Student: How does an antibody grip a surface where greasy side chains, exposed loop backbone and charged helices lie side by side? That is the problem posed by this DUF2283 domain-containing protein from a Chloroflexota bacterium.

The target sequence is MMLIEYDPEADALYIRLTKDESGHGEVSHTRELDEQRRVDIGEADEVIGVEILWASQGFTLAGLPQRREIGEALNSLGTFASVS

The starting antibody Fv is VH: EVQLQESGAELMKPGASVKISCKATGYIFPGDDIEWIKQRPGHSLEWIGEIESEEKKIYYNEKVKGKVTFTADASSNTAYMQLSSLTSEDSAVYYCARESPFSVYWGQGTTLTVSS VL: DIELTQSPATLSVTPGDSVSLSCRASQSVLNFLHWYQQKSHESPRLLIKYAKTLASGIPSRFSGSGSGTDFTLSINSVETEDFGVYFCQQMLVSPYTFGGGTKLDIK

Here is the predicted structure of the unmutated complex.
Amino acid sequence: MMLIEYDPEADALYIRLTKDESGHGEVSHTRELDEQRRVDIGEADEVIGVEILWASQGFTLAGLPQRREIGEALNSLGTFASVS
Amino acid sequence: EVQLQESGAELMKPGASVKISCKATGYIFPGDDIEWIKQRPGHSLEWIGEIESEEKKIYYNEKVKGKVTFTADASSNTAYMQLSSLTSEDSAVYYCARESPFSVYWGQGTTLTVSS
Amino acid sequence: DIELTQSPATLSVTPGDSVSLSCRASQSVLNFLHWYQQKSHESPRLLIKYAKTLASGIPSRFSGSGSGTDFTLSINSVETEDFGVYFCQQMLVSPYTFGGGTKLDIK
């Protein structure tokens, strides 16, 4: 199950893309996809997670790995805040 | 520039099968998903499913399961949709589409006519 | 499946009028809503992605608003090239359903 955390003070959403402890390696580096989206990359070049800034203002999942799974996870949470 | 080029129009008889192609240019095919959409004349668009090329996963709308098969050939940068056991209900324009962070790109459409 | 209901079904306007087209989702789709324009015998063209973001090459007279379940496409000062059918599509969960469309006719 995909882990999603929302920080309402920062208006930031973190989407963890690794499923278990064996894929829970340390973040090796972070890459900016754009001004709103950052991807944490592990040492094996695996995507650990995605950070979405200003999440309540709207964001795109385009180009993210596991986009379908992310959409279903967000749908299961309902709202993490009123999306405006 | 990204382009999706679909195969040409098809006139088919009931019970036949047809394979529609969607060739991508302007990017490496395994990097993005290809969506397939059906539109009957005068009707709205219907999502058929998608093939996730990087993860090699295929998803169908449950309403078309058993009717449609997706495949892809990375060496030719081409996705395919096969429709089987054709009926007049399959007469439609079929589009492929690709979502990128910047846009959604559509093929020109393939018109399929199934008539006796 | 998430149902998208577009209204009105048909809208007749004179060039220069400003209009708003509605798309209502049966459950929240957050901001994962695209708007398309389709002219006769053409592929759909993306106008607005993710509820509010204008697609590349689209005139600024088009704008999108809304989130959750209620979405609006606005066209400020309609031009003759704008008539056609407008569709919304949700991209949150599969099947990624489309609305029934709004036909924009010139009066």

Tutor: Each patch needs a suitable partner, and polar groups must be repaid for the water they lose. All structures and binding effects here are computed predictions, with no experimental measurements behind them. H: and L: mark the binder's heavy and light chains, and unprefixed residues are the target's. Numbering is sequential along each chain, and each variant is compared with the best design so far.

Student: H:Y59 in CDR-H2 rests against R68. Is H:Y59L a good or bad idea for binding?

Tutor: A bad idea; predicted binding drops, so the tyrosine stays. The variant has no reliable pose to inspect, but an aromatic face probably suits arginine's flat, charged end better than leucine does.

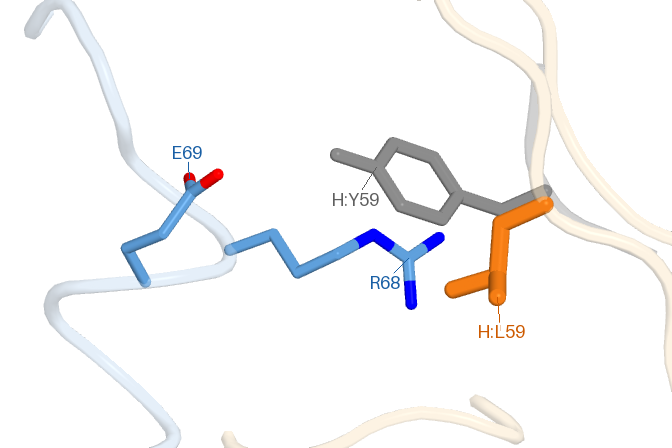
H:Y59L overlaid on the earlier design's pose near R68 and E69, with the old side chain gray, the new one orange and target residues blue. Only one of the repeated predictions is pictured each time, with dashes for its possible hydrogen bonds; the text counts only contacts that most of the models share.

Student: L:F32 in CDR-L1 touches F59, L61 and L74. Is L:F32Q predicted to strengthen or weaken binding?

Tutor: To strengthen it, and it is carried forward. Glutamine trades that packing for a hydrogen bond to the F59 backbone, possibly satisfying a polar group that the ring could not. Elsewhere, H:E50 stops packing against R68, and H:E55 is no longer close to the like-charged E69, which may also help.

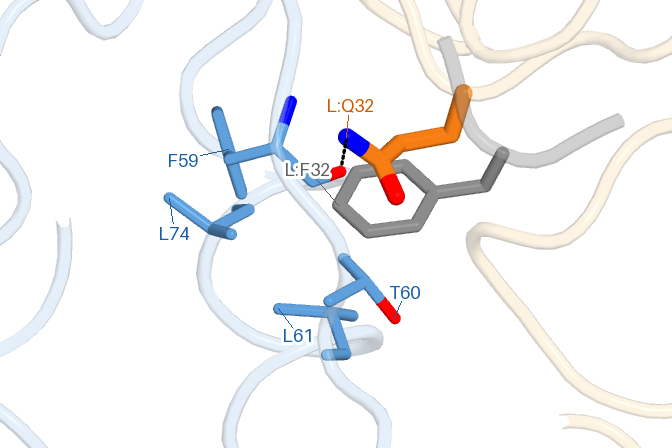
L:F32Q beside F59, T60, L61 and L74.

Student: L:L30, in the same loop, lies against L74 and F80. Does L:L30Q impair binding?

Tutor: Yes, predicted binding is impaired, and leucine is retained. This glutamine also finds a backbone hydrogen bond, to L74, but that apparently cannot repay the lost hydrophobic contact.

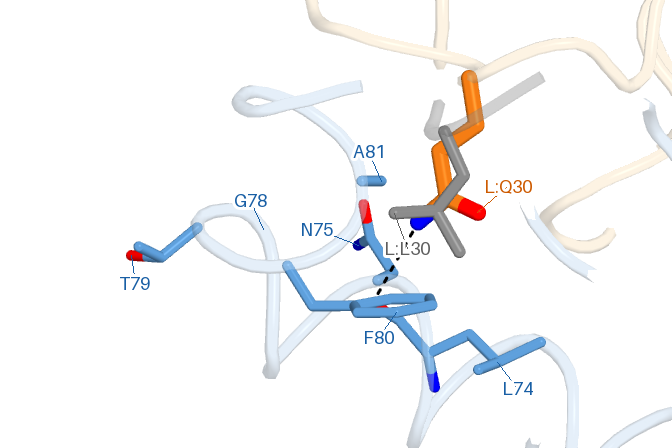
L:L30Q with L74, N75 and the stretch from G78 to A81.

Student: L:L92 in CDR-L3 sits on G71, L74 and N75. Good idea or bad idea to make L:L92Y?

Tutor: A bad one; predicted binding falls sharply, and the substitution is dropped. No dependable pose emerges. Glycine lets a neighbor come very close to the helix, and tyrosine may not fit that space as leucine does.

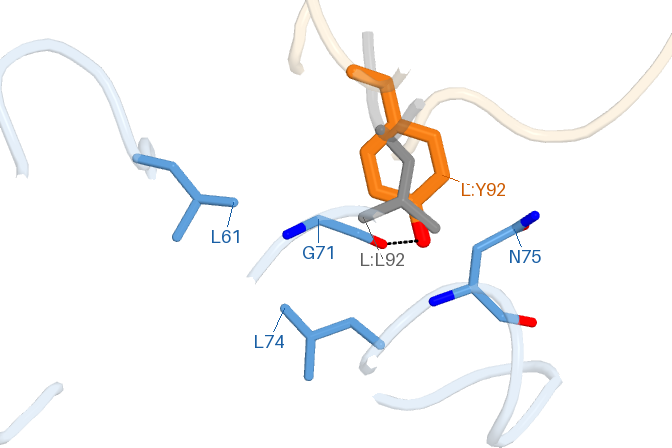
L:L92Y near L61, G71, L74 and N75.

Student: H:K57 in CDR-H2 began with a salt bridge to E69, but has no steady target contact in the best design so far. Should H:K57S strengthen or weaken binding?

Tutor: It is predicted to strengthen it, and is kept. Serine makes no steady contact either, yet hydrogen bonds appear from H:E99 to T60 and from L:S28 to the G78 backbone. The effect looks indirect, and local contacts don't explain it.

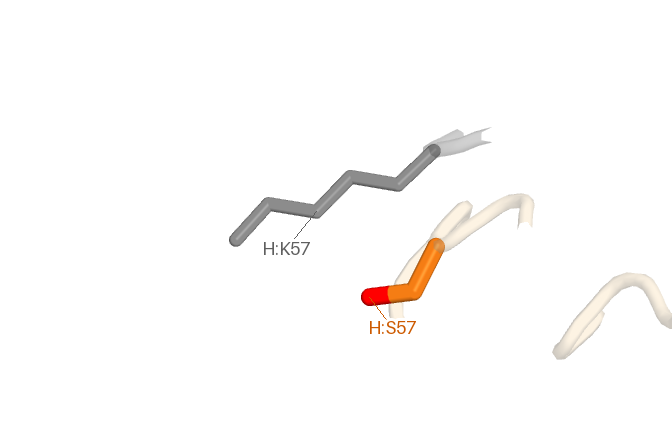
H:K57S, with no target residue close enough to draw.

Student: L:V93 in CDR-L3 contacts E72 and N75. Does L:V93Y hurt binding?

Tutor: Yes, severely in the prediction, so valine stays. Tyrosine touches the same residues, leaving no clear explanation in the contacts. Perhaps its bulk disturbs how the loop sits on the helix.

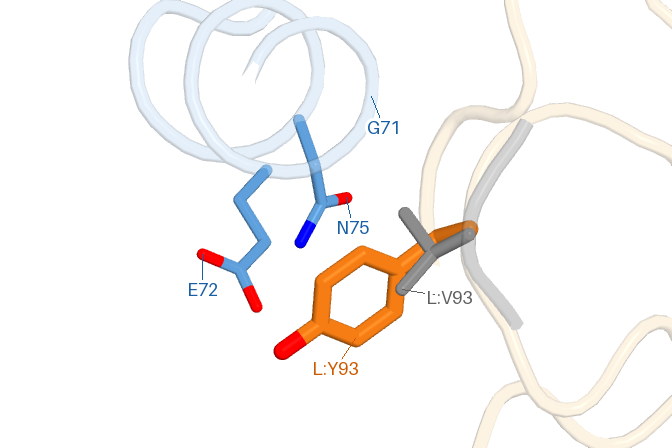
L:V93Y beside G71, E72 and N75.

Student: H:E54 in CDR-H2 has no lasting contact with the target. Is reversing its charge with H:E54K a good or bad idea?

Tutor: Neither, really. Predicted binding holds steady, and the change is not adopted. Lysine comes near the like-charged R31, but water may screen the repulsion at this edge of the interface.

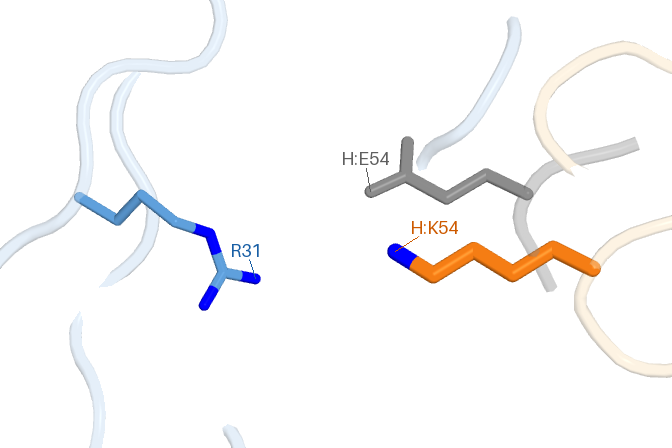
H:E54K near R31.

Student: Back to L:L92, which covers G71, L74 and N75. Is L:L92G expected to strengthen or weaken binding?

Tutor: To weaken it greatly, so leucine remains. Again the pose is uncertain. With both tyrosine and glycine faring poorly, the likely requirement is a side chain that fills the space without crowding it.

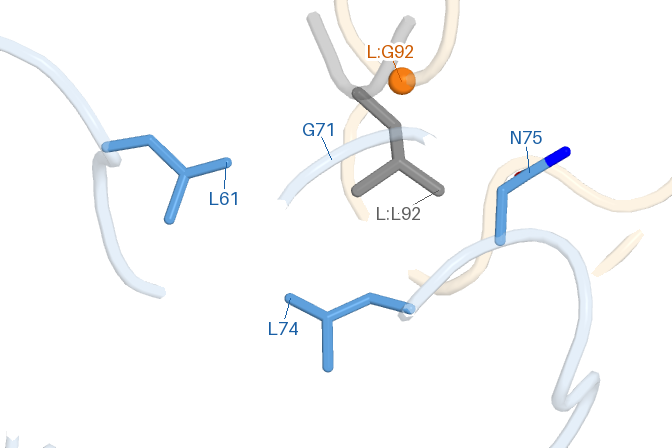
L:L92G near L61, G71, L74 and N75.

Student: L:S28 in CDR-L1 bonds to N75 through its own backbone, and both touches G78 and hydrogen-bonds to its backbone. Does L:S28N impair binding?

Tutor: No; predicted binding is left intact, with no gain to displace serine. Asparagine loses the packing on G78 but preserves both hydrogen bonds, which probably matter more.

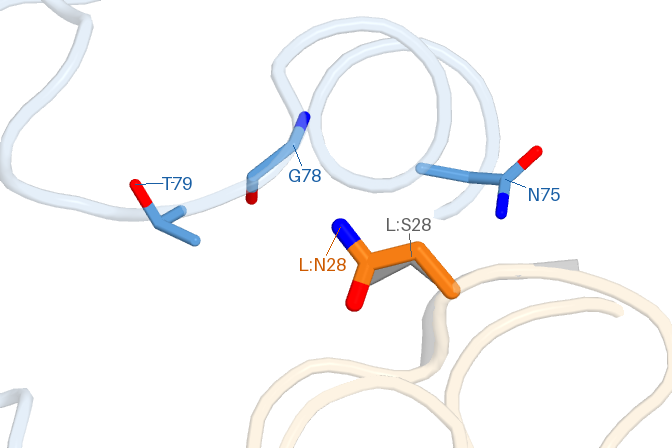
L:S28N beside N75, G78 and T79.

Student: H:G31 in CDR-H1 makes no consistent contact. What about H:G31D, good idea or bad?

Tutor: Neither; computed binding is about the same, and glycine stays. Aspartate leans on G63, but gains no charged partner, so the contact presumably adds little.

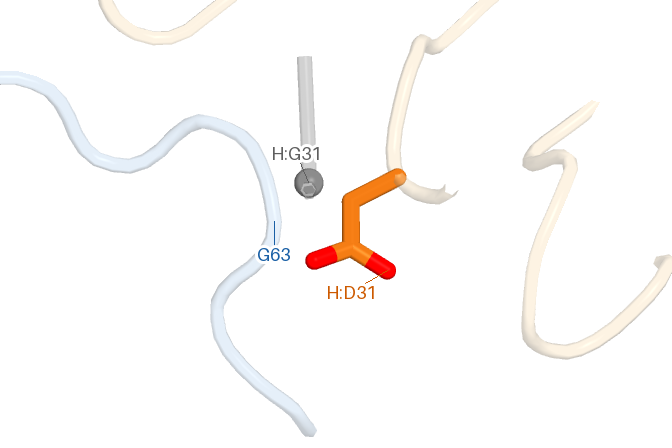
H:G31D next to G63.

Student: H:E52 in CDR-H2 also lacks a steady contact at this point. Would H:E52Q strengthen or weaken binding?

Tutor: It is predicted to strengthen it, and joins the design. Glutamine only grazes L64 and R67. However, H:D33 gains a hydrogen bond to the G63 backbone, H:E35 forms a salt bridge with R67, and H:E55 settles against P65, while L:V93 loses contact with E72. Removing a charge from this crowded acidic region may let the remaining carboxylates engage better.

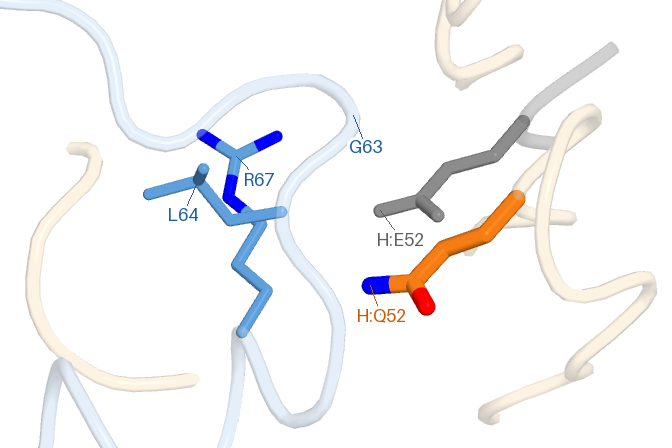
H:E52Q with G63, L64 and R67.

Student: L:Y50 in CDR-L2 lies along G58, F59 and T60. Does L:Y50F impair binding?

Tutor: No, it improves predicted binding and is carried forward. Phenylalanine keeps those contacts, and elsewhere L:S94 gains a hydrogen bond to R68. The hydroxyl had no hydrogen bond to the target, so removing it may spare the cost of shielding it from water.

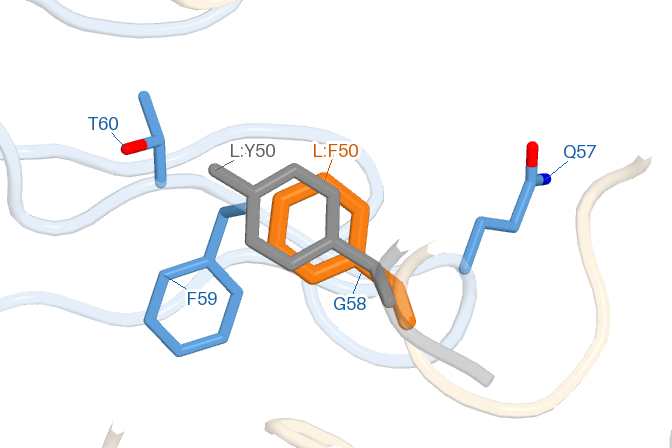
L:Y50F beside Q57, G58, F59 and T60.

Student: L:S94 in CDR-L3 now has that hydrogen bond to R68. Is L:S94T a good or bad idea?

Tutor: Neither; expected binding holds level, and serine is kept. Threonine packs against R68 instead of bonding to it, and H:Q52 picks up a hydrogen bond to the L64 backbone. The gains and the loss may cancel.

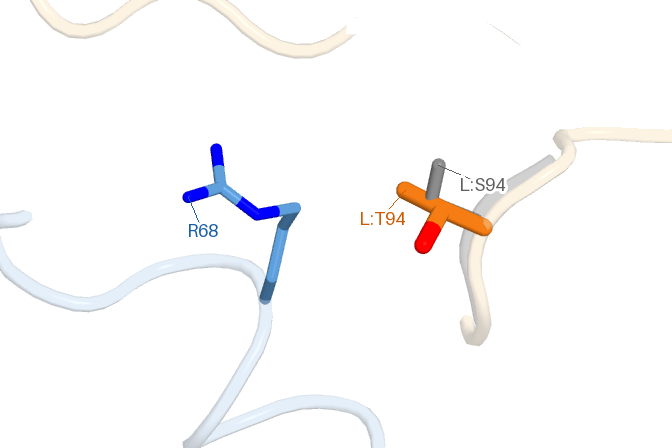
L:S94T next to R68.

Student: H:E54 now just brushes R31 and G63. Is H:E54D predicted to strengthen or weaken binding?

Tutor: Neither; it stays about the same, so glutamate remains. The shorter aspartate has no steady contact. The H:G31 backbone bond to G63, the H:E55 contact with P65 and the L:S94 bond to R68 also disappear, at little apparent cost. Together with the lysine result, this suggests a tolerant position.

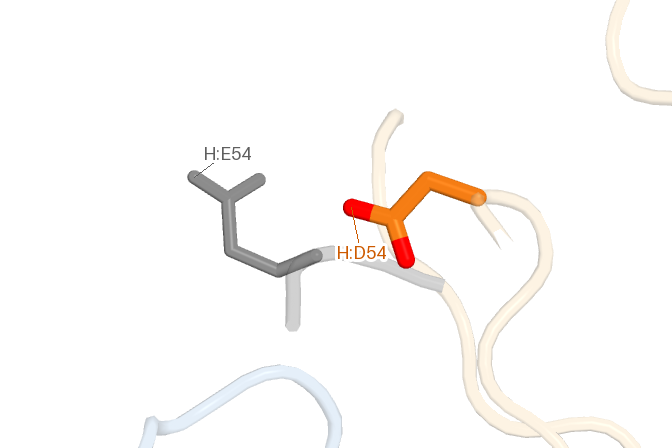
H:E54D with the old binder overlaid on the new pose, and no target residue close enough to draw.

Student: L:F50 spans G58, F59 and T60. Does L:F50L impair binding?

Tutor: Yes, predicted binding suffers, and phenylalanine stays. Leucine still touches F59 and T60 but misses G58. Elsewhere, L:Q27 bonds to N75, L:Q32 touches L61 and the L:M91 backbone bonds to R67. Against that, H:G31 loses its bond to G63, and H:D33 loses both its A62 contact and its R67 salt bridge. A flat ring probably covers this loop better and helps hold the pose.

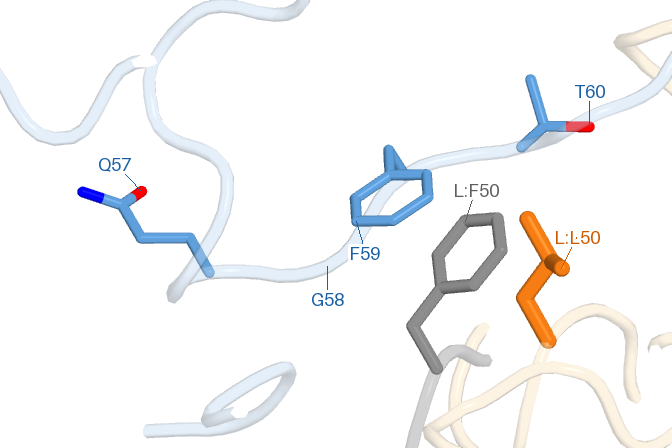
L:F50L beside Q57, G58, F59 and T60.

Student: Which design comes out best overall?

Tutor: The one carrying H:E52Q/H:K57S/L:F32Q/L:Y50F. It is predicted to bind far better than the starting design, and its interface is modelled with confidence.

Its sequence is VH: EVQLQESGAELMKPGASVKISCKATGYIFPGDDIEWIKQRPGHSLEWIGEIQSEEKSIYYNEKVKGKVTFTADASSNTAYMQLSSLTSEDSAVYYCARESPFSVYWGQGTTLTVSS VL: DIELTQSPATLSVTPGDSVSLSCRASQSVLNQLHWYQQKSHESPRLLIKFAKTLASGIPSRFSGSGSGTDFTLSINSVETEDFGVYFCQQMLVSPYTFGGGTKLDIK

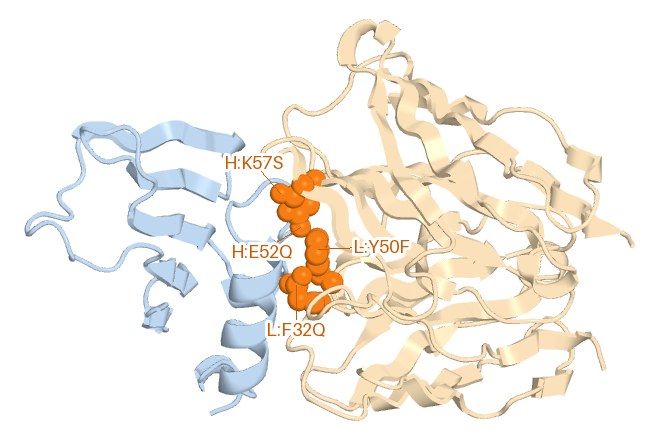
The whole final complex, with the target pale blue, the binder pale orange and side chains that differ from the start as orange spheres.

Student: So what does this target want from a binder?

Tutor: The predictions favor compact hydrophobic side chains along the helix bearing G71, L74 and N75: leucine at L:92, valine at L:93, and leucine at L:30 reaching F80. On the loop from G58 to T60, they favor a plain aromatic ring at L:50 and a glutamine at L:32 that bonds to the backbone. Serine or asparagine serves at L:28.

In the final model, R67 forms salt bridges with H:D33, H:E35, H:E50 and H:E99 and also contacts L:Y96, though those positions were not varied. R68 appears to prefer an aromatic partner at H:59. Neutral residues are favored at H:52 and H:57, while H:31, H:54 and L:94 tolerate the substitutions tried.

The predictions argue against tyrosine at L:92 or L:93, glycine at L:92, glutamine at L:30, and replacing the ring at H:59 or L:50 with leucine.